# Reading a minibinder interface with a bacterial PIN domain nuclease

The target is a PIN domain nuclease from bacteria.

Target sequence: MNFMNDNWFIDTNILIYAYDKEAGSKHQIAKEIITQCWEQRIGVISVQVLCEFFVRVTRVSSIIIDVEEAESIVHNLIMNWRVIYPDSILVMEAIQGWRKHQFSFWDAFIWASAKKARTQRLYSEDFQHKQIVEGVQFVNPFIAGNEGIICG

Starting binder sequence: SNEEAARKITDPEDKALFFKVMREGEKEEEKLKEAGNEKDAEIVERYLRLLRSLASRGTPQSISELRLLLREFLKAIEQGNVRASIFFIKLYED

All structures and effects on binding are computed, not measured, and reflect how a structure prediction model judges the interface.

## Helix 4 of the binder

Binder Ser64 only grazes target Glu39. Does p.Ser64Arg strengthen the binder's hold on the target?

Prediction: Yes, modelled binding strengthens, and this candidate becomes the parent, the design on which further mutations are made. Arg64 forms salt bridges with target Glu32 and Glu39 and lies against Glu39. Its long, positive side chain probably suits this acidic patch.

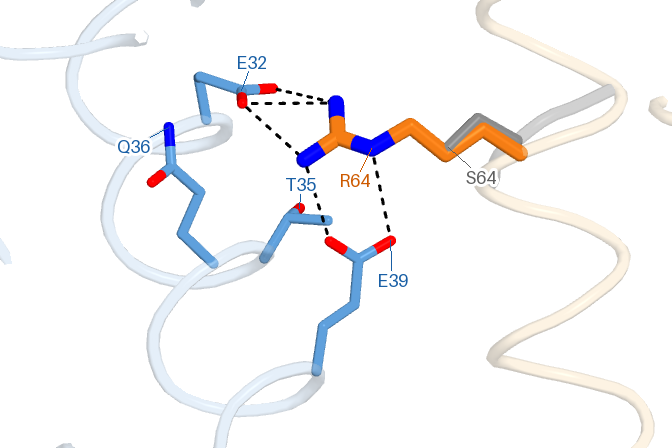
Close-up of p.Ser64Arg, with the old side chain gray, the new one orange, and target Glu32, Thr35, Gln36 and Glu39 blue. Throughout, dashed lines are the polar contacts of just the one model drawn; the text goes by what most predictions agree on, which may be fewer bonds.

Binder Arg64 now pairs with target Glu32 and Glu39. What is p.Arg64Val likely to do to binding?

Prediction: It is expected to diminish binding, so the parent keeps arginine. Val64 merely brushes target Thr35 and Glu39, and both salt bridges disappear. A short, uncharged side chain apparently cannot replace them.

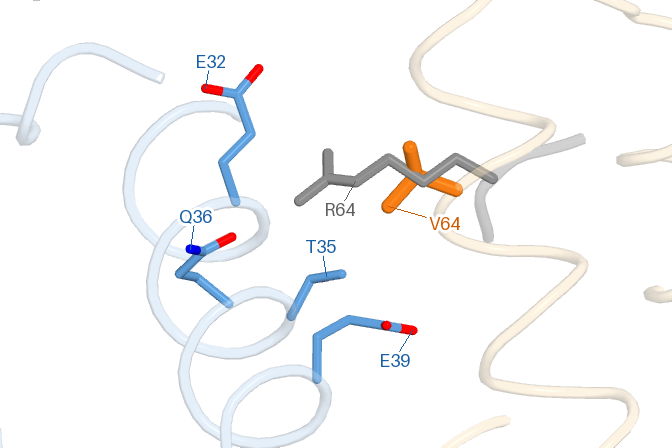
The p.Arg64Val site with target Glu32, Thr35, Gln36 and Glu39.

Binder Leu68 rests against target Trp38. Would p.Leu68Glu be a gain or a loss for binding?

Prediction: A large computed loss, and Leu68 stays. The candidate cannot be placed reliably on the target, so its contacts are unknown. Plausibly, a carboxylate is a poor cover for the tryptophan ring and is repelled by nearby target Glu39.

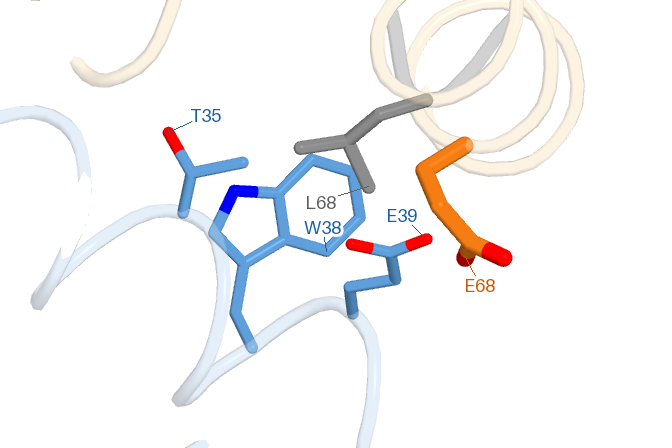
The p.Leu68Glu site with target Thr35, Trp38 and Glu39.

Binder Glu65 makes only glancing contact with target Lys31. Does p.Glu65Tyr tighten the binder's grip?

Prediction: Yes, predicted binding strengthens, and Tyr65 joins Arg64 in the parent. The tyrosine settles against target Thr35, and binder Arg71 gains a hydrogen bond to the backbone of target Trp38, though it also nears the like charge of target Arg41. The ring probably offers packing surface that glutamate lacks.

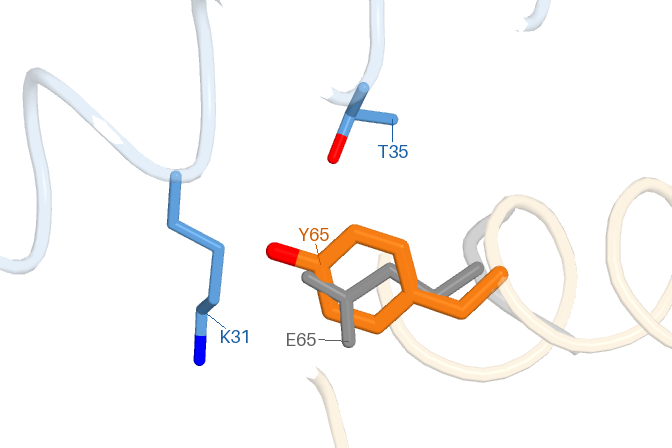
The p.Glu65Tyr site with target Lys31 and Thr35.

Binder Leu74 has no lasting contact with the target. What is p.Leu74Glu likely to do?

Prediction: Likely nothing, as computed binding is about the same, and the parent is kept. Glu74 does not engage the target either, which may explain the tolerance. Binder Arg71 loses its hydrogen bond to target Trp38 but also moves away from target Arg41.

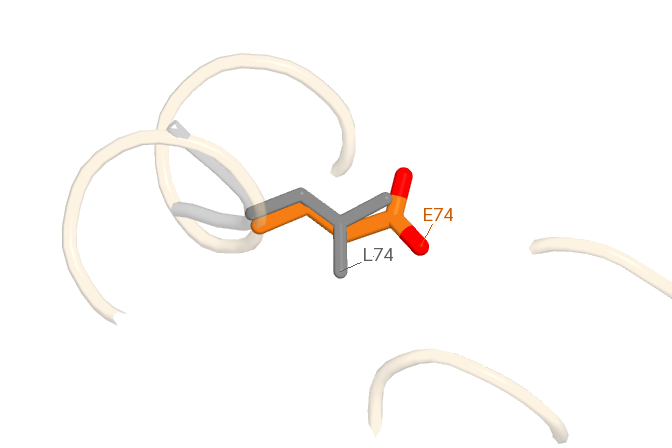
The p.Leu74Glu site, with no target residue near enough to draw.

## The binder's C-terminal loop

Binder Glu93 makes a backbone hydrogen bond to target Lys21. Would p.Glu93Asn be a gain or a loss?

Prediction: Neither one in the model, so Glu93 stays. Asn93 keeps the backbone bond, which presumably needs no particular side chain. Binder Asp94 gains a hydrogen bond to target His27 and a salt bridge with target Lys31, without a clear net benefit.

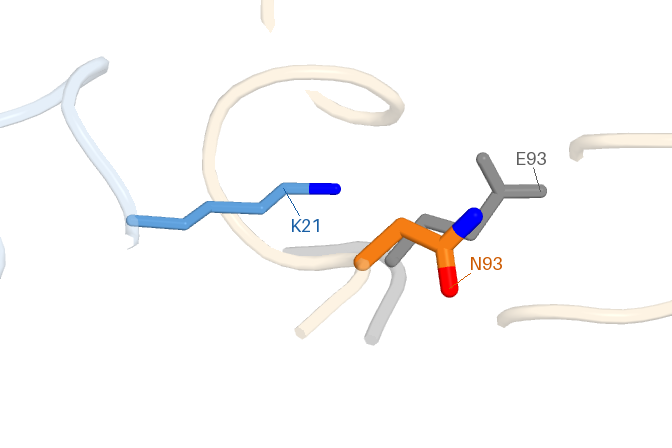
The p.Glu93Asn site with target Lys21.

Does p.Glu93Leu, at the same residue whose backbone bonds to target Lys21, strengthen binding?

Prediction: No, predicted binding stays roughly level, and the parent is unchanged. The backbone bond survives again, and binder Asp94 again pairs with target Lys31. Acidic, neutral polar and hydrophobic residues fare alike, suggesting that the main chain does the work here.

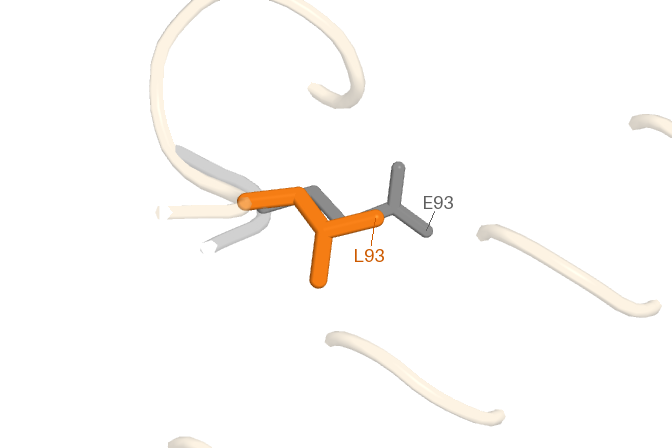
The p.Glu93Leu site, with no target residue near enough to draw.

## Helices 4 and 5 around target Trp38

Binder Phe87, on helix 5, touches target Ile34, Trp38, Ile73, Asn76 and Leu77 and makes a backbone hydrogen bond to target Tyr19. What is p.Phe87Ser likely to do to binding?

Prediction: It is expected to enhance binding greatly, and Ser87 is carried into the parent. Serine keeps the bond to target Tyr19 and both touches and hydrogen-bonds to target Asn76. Binder Ala84 gains a backbone hydrogen bond to that asparagine, while binder Leu68 packs against target Glu39 and binder Arg71 bonds to its backbone. One reading is that removing the bulky ring lets both helices seat better. A residue with many contacts is not necessarily the best fit.

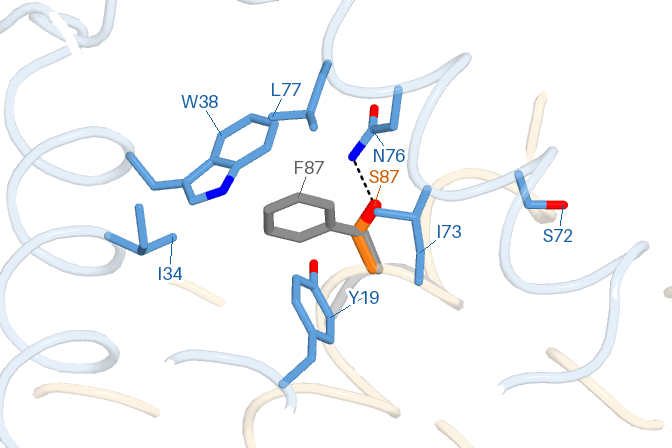
The p.Phe87Ser site with target Tyr19, Ile34, Trp38, Ser72, Ile73, Asn76 and Leu77.

On helix 4, binder Arg64 still bridges target Glu32 and Glu39. Would p.Arg64Ser, which restores the starting residue, be a gain or a loss?

Prediction: A loss of modelled binding, so Arg64 remains. Ser64 hydrogen-bonds to target Glu39, and binder Tyr65 to target Glu32, but these neutral interactions seem not to make up for the salt bridges. Arginine is thus preferred to serine in both the starting design and this parent.

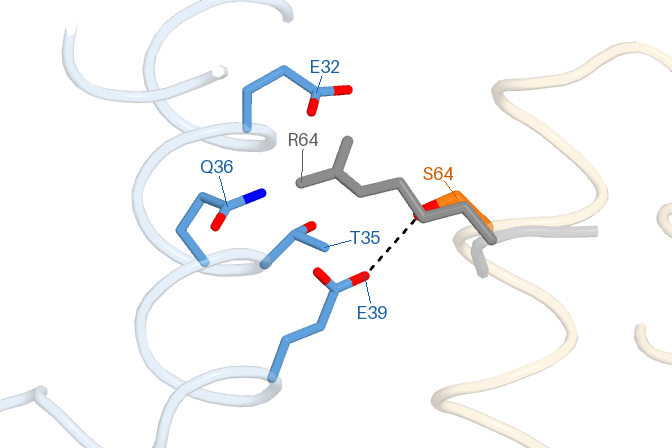
The p.Arg64Ser site with target Glu32, Thr35, Gln36 and Glu39.

Binder Phe88, on helix 5, leans on target Trp38. Does p.Phe88Ile strengthen the binder's hold?

Prediction: No, computed binding gets far weaker, and Phe88 is kept. Ile88 still touches target Trp38, so the contacts alone do not explain the drop. A flat aromatic ring may fit against tryptophan in a way that a branched aliphatic side chain cannot.

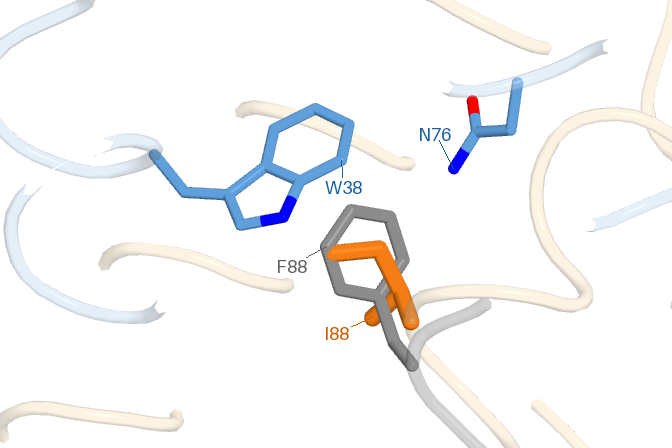
The p.Phe88Ile site with target Trp38 and Asn76.

Binder Tyr92, at the end of helix 5, lies along target Lys31 and hydrogen-bonds to target Thr35. What is p.Tyr92Asn likely to do?

Prediction: It is predicted to diminish binding sharply, and the parent retains Tyr92. No dependable bound arrangement emerges. Asparagine can form hydrogen bonds, but it probably lacks both the reach to meet the threonine and the surface to cover the lysine's hydrocarbon stem.

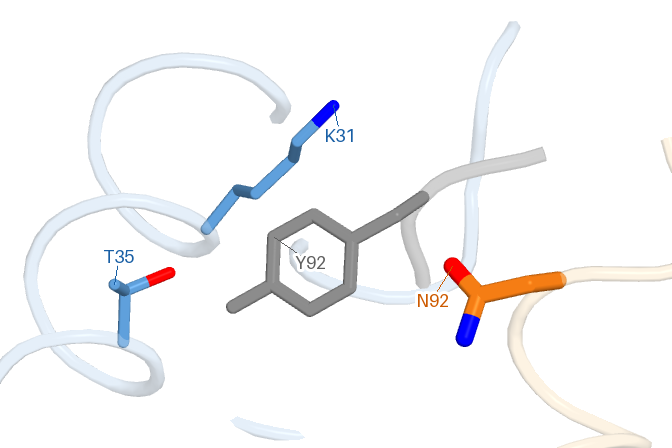
The p.Tyr92Asn candidate laid onto the parent's pose, with target Lys31 and Thr35.

Binder Gln79, on helix 4, makes no consistent target contact. Would p.Gln79Lys be a gain or a loss?

Prediction: Neither one, by computation, and the mutation is not adopted. Lys79 also finds no steady partner. Added positive charge seems to offer little unless it meets an acidic group on the target.

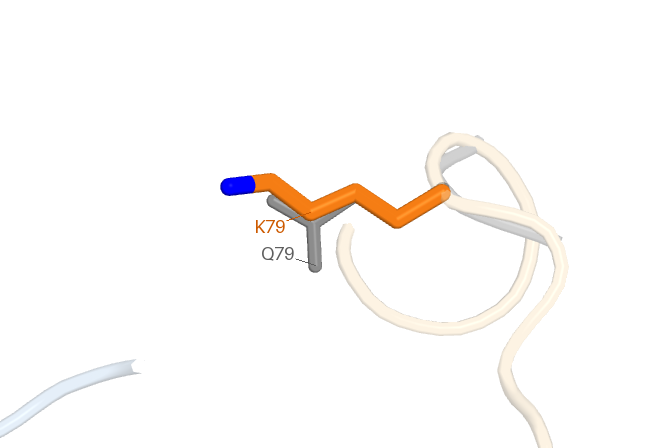
The p.Gln79Lys site, with no target residue near enough to draw.

Binder Leu68, on helix 4, now sits against both Trp38 and Glu39 of the target. Does p.Leu68Lys strengthen binding?

Prediction: No, modelled binding becomes much weaker, and leucine stays. Lys68 touches the same residues, but binder Arg71 loses its hydrogen bonds to their backbones, and binder Tyr65 loses its packing against target Lys31. Since either charge fares badly at position 68, the likely need is a nonpolar side chain beside the tryptophan.

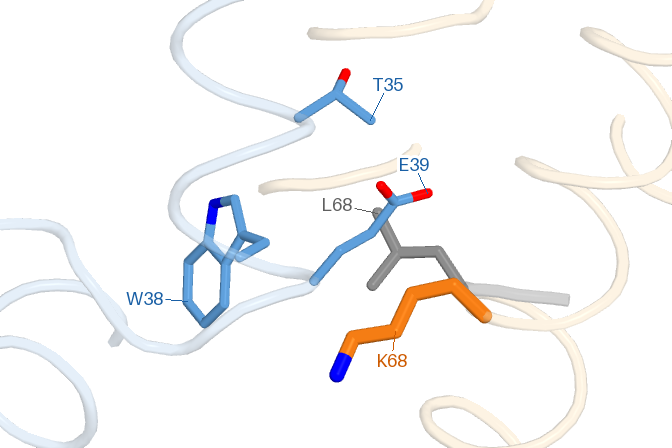
The p.Leu68Lys site with target Thr35, Trp38 and Glu39.

## Helix 5 from target Asn76 to Tyr19

Binder Phe88 has its ring against target Trp38. What is p.Phe88Tyr likely to do to binding?

Prediction: Likely nothing, with predicted binding close to the parent's, so Phe88 stays. Tyr88 keeps the tryptophan contact and adds a hydrogen bond to target Asn76, while binder Ala84 loses its backbone bond to that residue. Set beside the isoleucine result, this suggests that the aromatic ring is what matters.

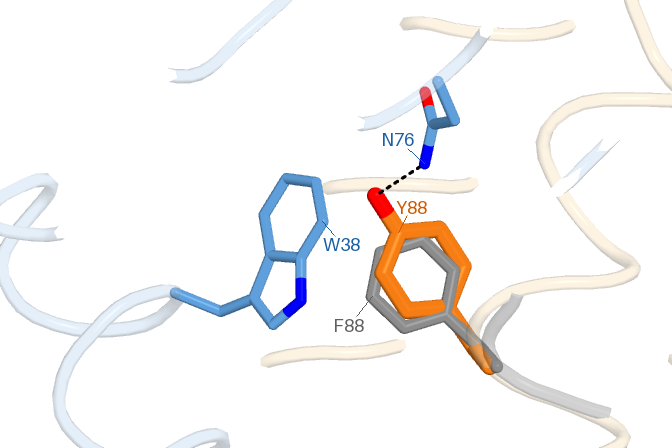
The p.Phe88Tyr site with target Trp38 and Asn76.

Binder Ala84 touches target Asn76 and makes a backbone hydrogen bond to it. Would p.Ala84Asn be a gain or a loss?

Prediction: Neither one is predicted, and the parent stands. Asn84 preserves both interactions and adds a hydrogen bond to target His75. That bond may do little more than replace bonds the two side chains would otherwise make with water.

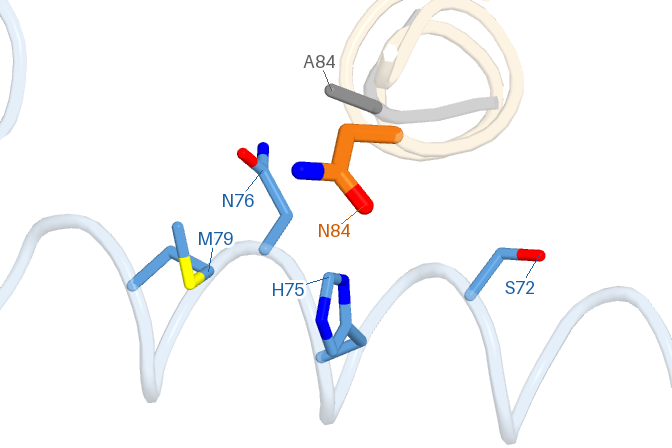
The p.Ala84Asn site with target Ser72, His75, Asn76 and Met79.

Binder Leu91 nestles against target Ala18 and Tyr19, with backbone hydrogen bonds to target Lys21 and Lys31. Does p.Leu91Arg strengthen the binder's hold?

Prediction: No, binding is computed to be far weaker, and Leu91 is retained. The model finds no trustworthy placement for this candidate. A long, positive side chain probably suits neither the nonpolar patch nor the target lysines beside it.

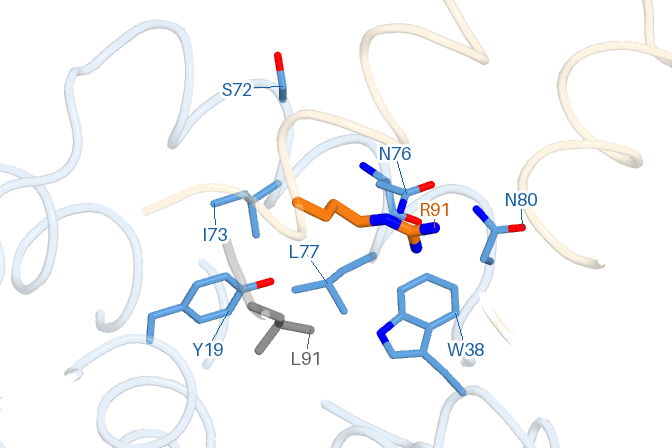
The p.Leu91Arg candidate laid onto the parent's pose, with target Tyr19, Trp38, Ser72, Ile73, Asn76, Leu77 and Asn80.

Binder Ala84 meets target Asn76 through packing and a backbone hydrogen bond. What is p.Ala84Tyr likely to do?

Prediction: Little or nothing to modelled binding, so alanine stays. Tyr84 spreads across target Ser72, His75, Asn76 and Met79. However, target Asn76 loses its hydrogen bonds with binder positions 84 and 87, and binder Arg46 loses its salt bridge with target Glu69. The gains and losses may cancel.

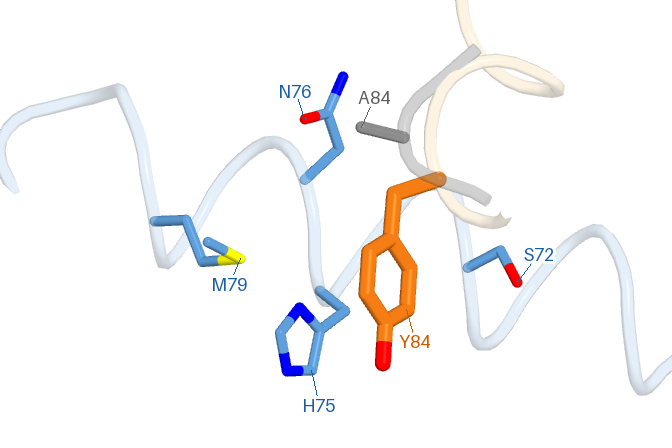
The p.Ala84Tyr site with target Ser72, His75, Asn76 and Met79.

Binder Leu91 covers target Ala18 and Tyr19, while its backbone bonds to target Lys21 and Lys31. Would p.Leu91Ala be a gain or a loss?

Prediction: A large predicted loss, and the parent is kept. Ala91 has no stable contact with the target, and the binder shifts position. On helix 4, binder Leu68 and Arg71 lose their contacts with target Glu39, and binder Glu72 loses its salt bridge with target Arg41. Together with the arginine result, this suggests that leucine anchors the binder through both its size and its nonpolar character.

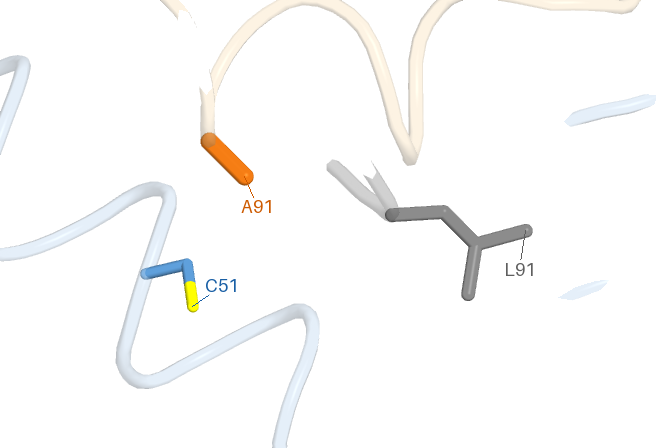
The p.Leu91Ala site with the parent laid onto the candidate's pose, showing target Cys51.

## The whole interface

The best design carries p.Ser64Arg, p.Glu65Tyr and p.Phe87Ser. It is predicted to bind far better than the starting design, and its interface is modelled with confidence.

Final binder sequence: SNEEAARKITDPEDKALFFKVMREGEKEEEKLKEAGNEKDAEIVERYLRLLRSLASRGTPQSIRYLRLLLREFLKAIEQGNVRASISFIKLYED

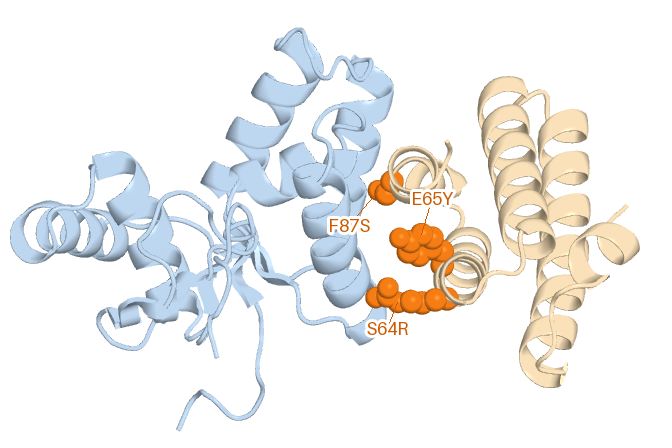
The whole final complex, with the target pale blue, the binder pale orange and the side chains that differ from the start as orange spheres.

The predictions favor a nonpolar core supplied by binder helices 4 and 5. Target Trp38 is best met by leucine at binder position 68 and an aromatic ring, phenylalanine or tyrosine, at 88. Binder Leu91 covers target Ala18 and Tyr19, and binder Tyr92 spans target Lys31 and Thr35. Amid these larger residues, binder position 87 does much better with a small serine that bonds to target Asn76 than with phenylalanine.

Around that core, the predictions favor arginine at binder position 64, facing target Glu32 and Glu39, and tyrosine at 65, against target Lys31 and Thr35. Binder Lys39 and Arg46 form salt bridges with target Glu68 and Glu69 respectively, and binder Lys90 also pairs with Glu69, but no candidate tests their importance. Binder positions 74, 79, 84 and 93 tolerate the mutations tried without a clear benefit.

The changes to avoid, according to the predictions, are a charge of either sign at binder position 68, loss of the ring at 88 or 92, a very small or positively charged residue at 91, and a short, uncharged one at 64.